The target is a cytotoxic translational repressor from a Thermoflexus toxin-antitoxin system, or possibly one domain of it: MLTIRFSRKALKDLERLPTKHRQQILEHIALLAEEANPRLTKIRHDRGLLLSHRAGEYRLYVQRGRGLLQILGIRKRNDAYR

The starting binder is a nanobody, numbered sequentially along its chain: EVQLQASGGGLVQPGGSLRLSCAASGITISRYSMSWYRQAPGKQREVVATISVRGVLMYQDSVEGRFTISRDMAKNTVYLQMNSLKPEDTAVYFCNAWNPKNPDENYWGQGTQVTVSS

The site spans a target strand, including Thr3 to Phe6, and helical surface extending to Glu34. The binder's CDR2 pairs backbone to backbone with that strand and inserts Met58 among target Ile4, Phe6, Leu26, Ile29 and Ala30. CDR3 lies against a helix, and framework residues add salt bridges and hydrogen bonds.

All structures and outcomes here are computed, and none comes from an experiment. Each design mutates the template, meaning the best binder so far, and is compared with it.

## Design 1

Q: CDR2's Leu57 forms a backbone hydrogen bond with target Ile4, and CDR3's Pro100 contacts target Glu27. What follows from leucine 57 to proline and proline 100 to arginine?

A: The design is expected to be a far weaker binder, with no reliable placement. Proline lacks an amide hydrogen and may disrupt strand pairing, though arginine could contribute.

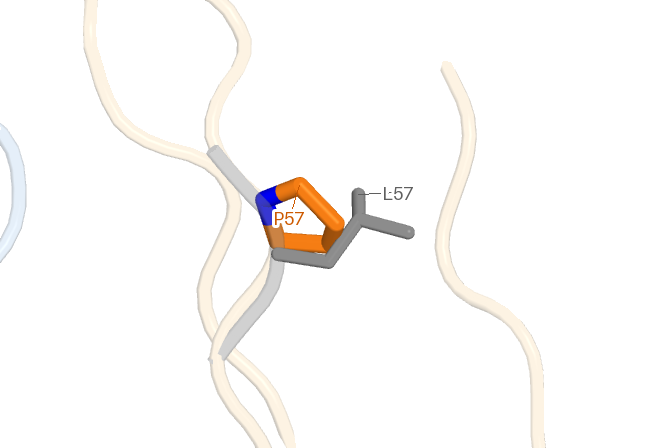
Leucine 57 to proline, with no target residue near enough to draw; close-ups show old side chains gray, new ones orange and target residues blue. Dashes in these pictures mark polar contacts in a single prediction; the discussion ignores those that don't recur across predictions.

## Design 2

Q: CDR2's Arg54 forms a salt bridge with target Glu34, while Leu57 pairs with target Ile4. How do arginine 54 to tyrosine and leucine 57 to arginine fare?

A: They are computed to be strongly unfavorable, leaving the binding position uncertain. Tyrosine cannot form a salt bridge, but neither mutation's role is isolated.

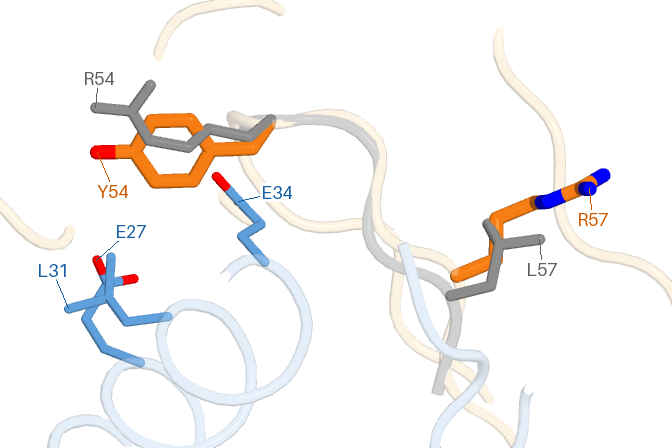
Arginine 54 to tyrosine and leucine 57 to arginine, overlaid on the template near target Glu27, Leu31 and Glu34.

## Design 3

Q: CDR2's Ser52 grazes target Ala30, and CDR3's Pro103 has no steady contact. What about serine 52 to methionine and proline 103 to serine?

A: This design is predicted to bind more tightly and becomes the template. Met52 rests against target Glu27 and Ala30, and Ser103 meets target Lys20, although binder Tyr37 loses its hydrogen bond to target Arg22. The longer methionine may fill space beside the helix.

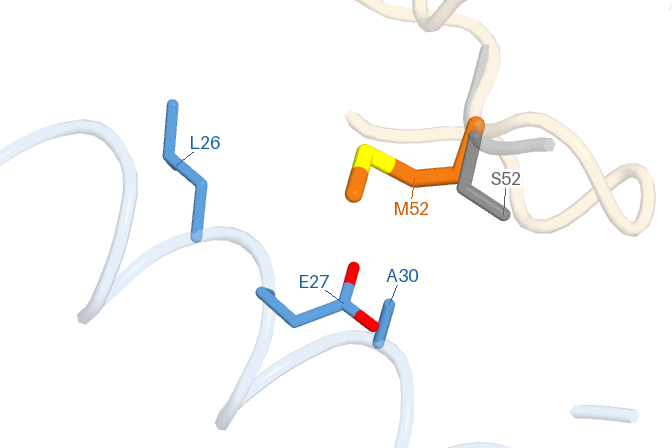
Serine 52 to methionine, with target Leu26, Glu27 and Ala30.

## Design 4

Q: CDR2's Gly55 brushes target Met1, and CDR3's Asn106 skims target Thr19 and Gln23. What do glycine 55 to threonine and asparagine 106 to threonine do?

A: The pair is predicted to be very harmful, and no dependable complex emerges. Such light contacts do not explain this; perhaps the loop needs glycine's backbone freedom.

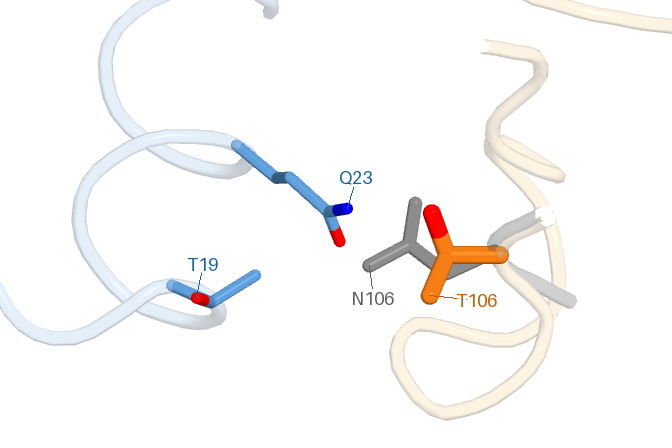
Asparagine 106 to threonine, overlaid on the template near target Thr19 and Gln23.

## Design 5

Q: Arg54 pairs with target Glu34, while CDR2's Tyr59 covers target Thr3 and forms backbone bonds with Ile4 and Phe6. What comes of arginine 54 to leucine and tyrosine 59 to serine?

A: Binding is predicted to be much weaker, and the pose is unresolved. Serine can still form backbone bonds, but losing the ring may leave the strand poorly supported. The lost charge could also matter.

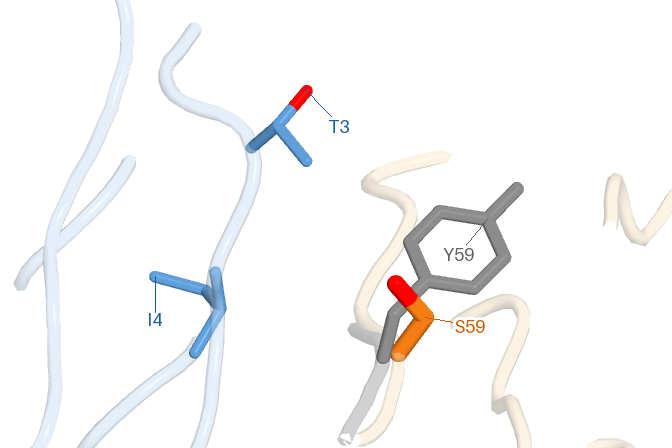
Tyrosine 59 to serine, overlaid on the template near target Thr3 and Ile4.

## Design 6

Q: Arg54 and Pro100 contact target Glu34 and Glu27, respectively. What happens with arginine 54 to glycine and proline 100 to serine?

A: The mutations are predicted to be neutral, so the template stays. Gly54 only grazes target Met1 and Glu34, while Ser100 contacts target Gln23 and hydrogen-bonds to Glu27. Either the salt bridge is dispensable or the new bond compensates.

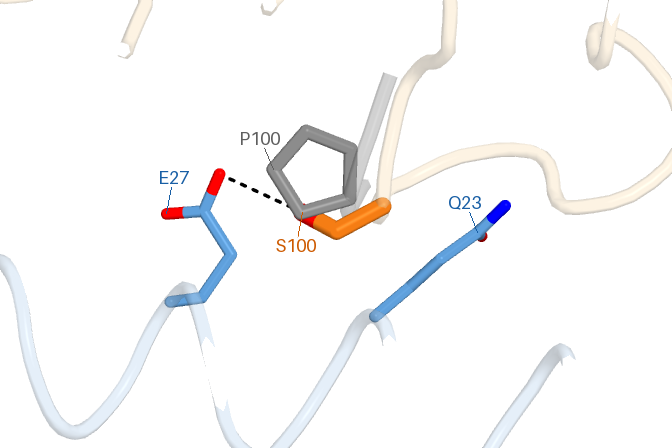
Proline 100 to serine, with target Gln23 and Glu27.

## Design 7

Q: Leu57 and Tyr59 both pair with the target strand. How do leucine 57 to phenylalanine and tyrosine 59 to tryptophan affect binding?

A: They are predicted to be highly deleterious, with no trustworthy binding geometry. Larger rings may distort the pairing.

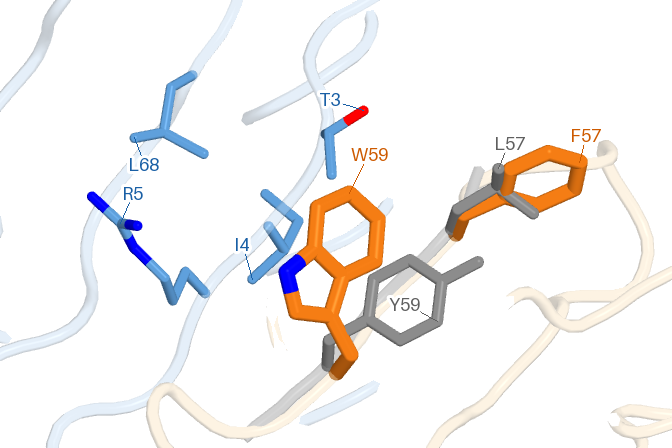
Leucine 57 to phenylalanine and tyrosine 59 to tryptophan, overlaid on the template near target Thr3, Ile4, Arg5 and Leu68.

## Design 8

Q: At the same strand-pairing positions, what about leucine 57 to valine and tyrosine 59 to isoleucine?

A: A far weaker binder is expected, and its placement is uncertain. Both replacements generally suit strands, so that preference alone appears insufficient.

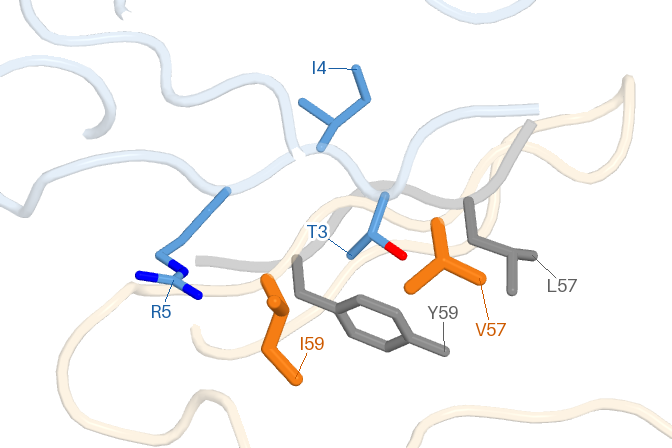
Leucine 57 to valine and tyrosine 59 to isoleucine, with target Thr3, Ile4 and Arg5.

## Design 9

Q: CDR2's Val56 nestles against target Met1, Ala30 and Glu34, and Ser103 meets target Lys20. What follows from valine 56 to tyrosine and serine 103 to alanine?

A: The combination is computed to be very unfavorable and yields no credible pose. Tyrosine may be too large for valine's niche, though alanine's effect is not separated.

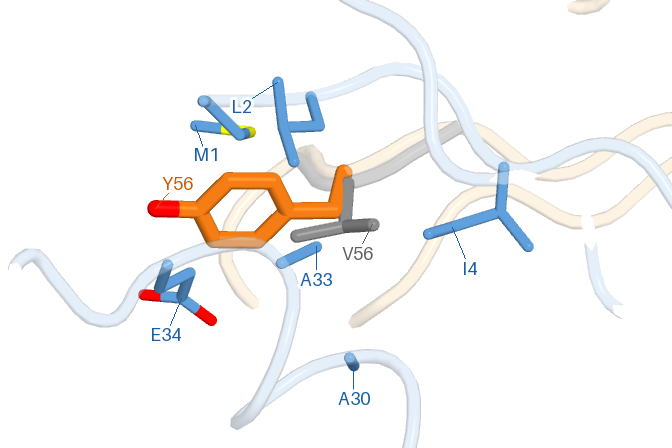
Valine 56 to tyrosine, overlaid on the template near target Met1, Ala30, Ala33 and Glu34.

## Design 10

Q: Leu57 bonds to target Ile4, and Tyr59 to Ile4 and Phe6. How do leucine 57 to isoleucine and tyrosine 59 to isoleucine fare?

A: The design is predicted to bind far more weakly, without a settled position. Even a leucine isomer at 57 fails alongside Ile59, suggesting that tyrosine's particular shape matters.

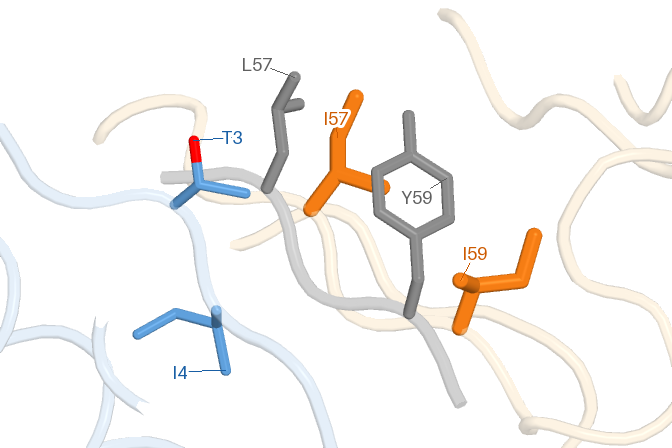
Leucine 57 and tyrosine 59 to isoleucine, with target Thr3 and Ile4.

## Design 11

Q: Met52 touches target Glu27 and Ala30, and Val56 touches target Met1, Ala30 and Glu34. What about methionine 52 to leucine and valine 56 to tryptophan?

A: These mutations are predicted to be severely harmful, and the interface cannot be reliably modelled. As with tyrosine, crowding at 56 is plausible, although leucine may share responsibility.

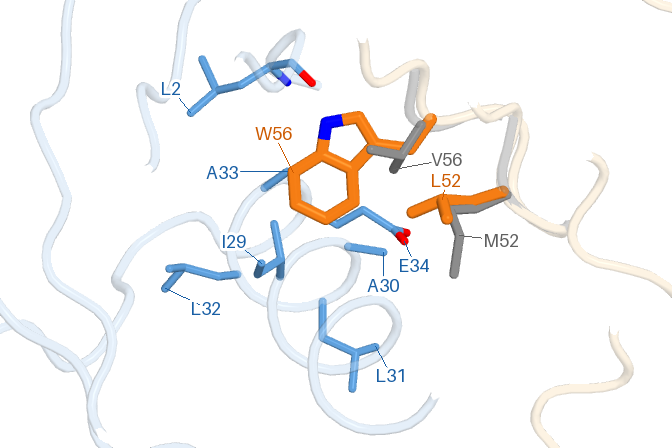
Methionine 52 to leucine and valine 56 to tryptophan, overlaid on the template near target Ile29, Ala30, Ala33 and Glu34.

## Design 12

Q: Leu57 bonds to target Ile4, and CDR3's Trp98 lies against target Gln23 and Leu26. What comes of leucine 57 to lysine and tryptophan 98 to isoleucine?

A: A stronger binder is expected, and it becomes the template. Lys57 only brushes target Ile4, while Ile98 contacts target Thr19 and Gln23. Binder Met52 gains target Leu26 and Arg54 gains a salt bridge to target Glu27, though some contact with target Leu11 and Glu34 is lost. The smaller residue at 98 may let the helix settle differently, but the mutations share the credit.

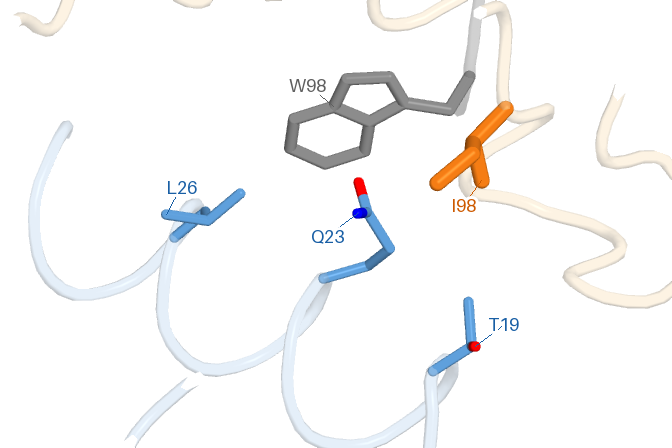
Tryptophan 98 to isoleucine, with target Thr19, Gln23 and Leu26.

## Design 13

Q: CDR1's Ser33 and CDR3's Pro100 now both lightly touch target Gln23. What do serine 33 to glutamine and proline 100 to tyrosine do?

A: They are predicted to be deleterious. Gln33 skims target Leu26, and Tyr100 finds no steady partner. Binder Ile98 loses target Thr19 and Gln23, and Met52 loses target Ala30, suggesting that the added bulk displaces the helix.

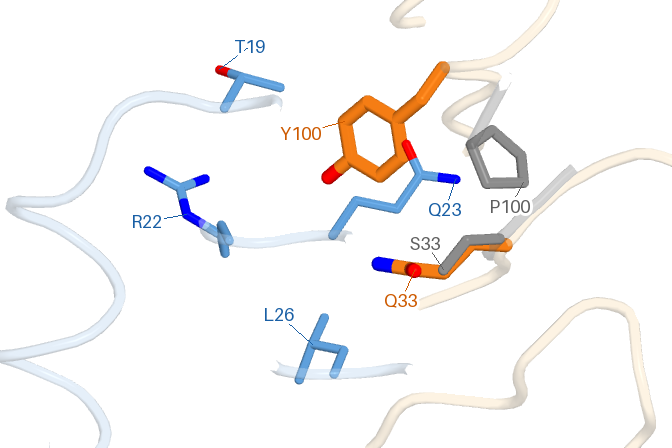
Serine 33 to glutamine and proline 100 to tyrosine, with target Thr19, Arg22, Gln23 and Leu26.

## Design 14

Q: Met52 contacts target Leu26, Glu27 and Ala30, and Ser103 contacts target Thr19 and Lys20. How do methionine 52 to isoleucine and serine 103 to proline fare?

A: The pair is predicted to be beneficial and is carried forward. Ile52 keeps only target Leu26, and the restored Pro103 retains both partners. Binder Ser33 gains a hydrogen bond to target Gln23, Pro100 settles against that glutamine, and Arg54 lies closer against target Glu27. Less flexible residues may help their neighbors fit.

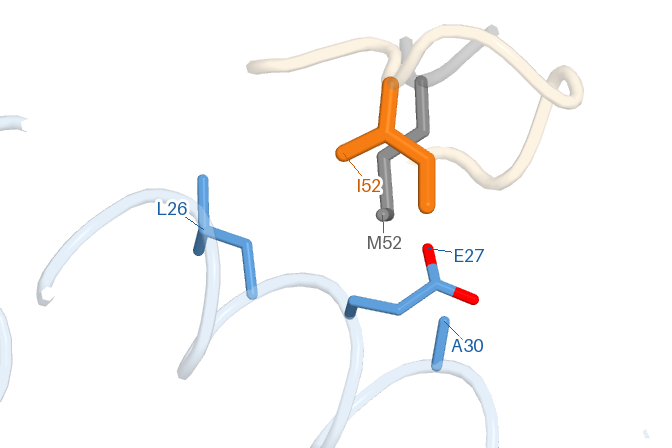
Methionine 52 to isoleucine, with target Leu26, Glu27 and Ala30.

## Design 15

Q: Ser33 hydrogen-bonds to target Gln23, and Ile98 contacts target Thr19 and Gln23. What happens with serine 33 to glycine and isoleucine 98 to tyrosine?

A: The design is predicted to bind more weakly. Tyr98 keeps both partners, but Gly33 has no steady contact and binder Pro103 loses target Lys20. The missing hydroxyl at 33 or the bulkier ring at 98 could be responsible.

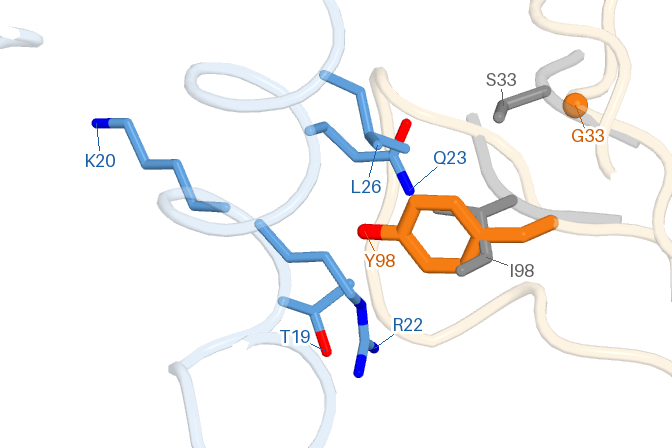
Serine 33 to glycine and isoleucine 98 to tyrosine, with target Thr19, Lys20, Arg22 and Gln23.

## Design 16

Q: Ser33 bonds to target Gln23, which Pro100 also touches. What about serine 33 to threonine and proline 100 to alanine?

A: The mutations are predicted to be harmless but offer no gain, so the template stays. Thr33 preserves the hydrogen bond, Ala100 only grazes target Gln23, and binder Asp61 gains a hydrogen bond to target Gln70. Keeping a small hydroxyl-bearing residue at 33 probably helps.

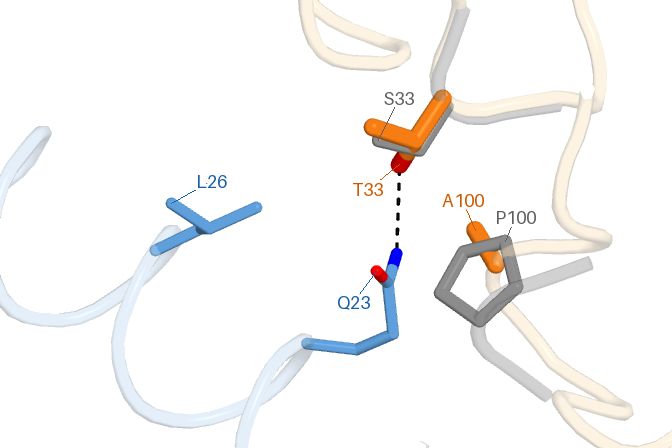
Serine 33 to threonine and proline 100 to alanine, with target Gln23 and Leu26.

## What the target wants

The best binder overall is design 14: EVQLQASGGGLVQPGGSLRLSCAASGITISRYSMSWYRQAPGKQREVVATIIVRGVKMYQDSVEGRFTISRDMAKNTVYLQMNSLKPEDTAVYFCNAINPKNPDENYWGQGTQVTVSS

It carries serine 52 to isoleucine, leucine 57 to lysine and tryptophan 98 to isoleucine. Its interface is confidently modelled, and it is predicted to bind far more tightly than the starting nanobody.

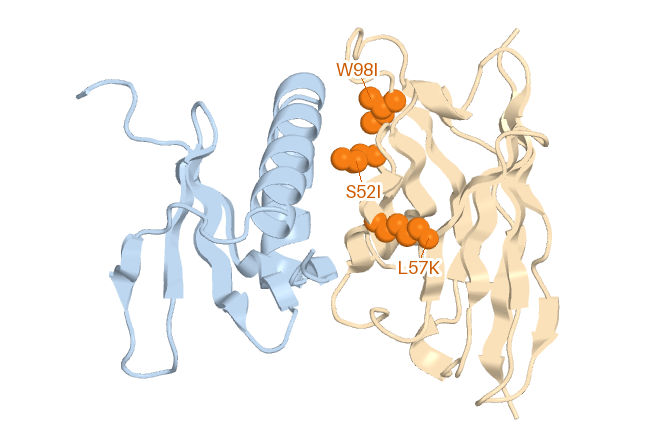
The final complex, with the target pale blue, the binder pale orange and side chains that differ from the start as orange spheres.

The predictions favor preserving the strand pairing, in which binder Tyr59 bonds to target Ile4 and Phe6, and Asp61 to Phe6. Binder Met58 fills the hydrophobic patch alongside, while framework Glu46 and Glu64 pair with target Arg8 and Arg5. Of these binder positions, only 59 is varied here.

Along the helix, they favor compact binder side chains: isoleucine at 52 against target Leu26, valine at 56 against target Ala30, and isoleucine at 98 against target Thr19 and Gln23. Position 33 suits serine or threonine for bonding to target Gln23, and 100 tolerates proline, serine or alanine. Binder Arg54 complements target Glu27 and Glu34 but may be replaceable, and 57 accepts leucine or lysine.

The predictions argue against replacing binder Tyr59 or Gly55, placing proline at 57, and adding bulk at 33, 56 or 100. Because every design pairs its mutations, these preferences remain inferences.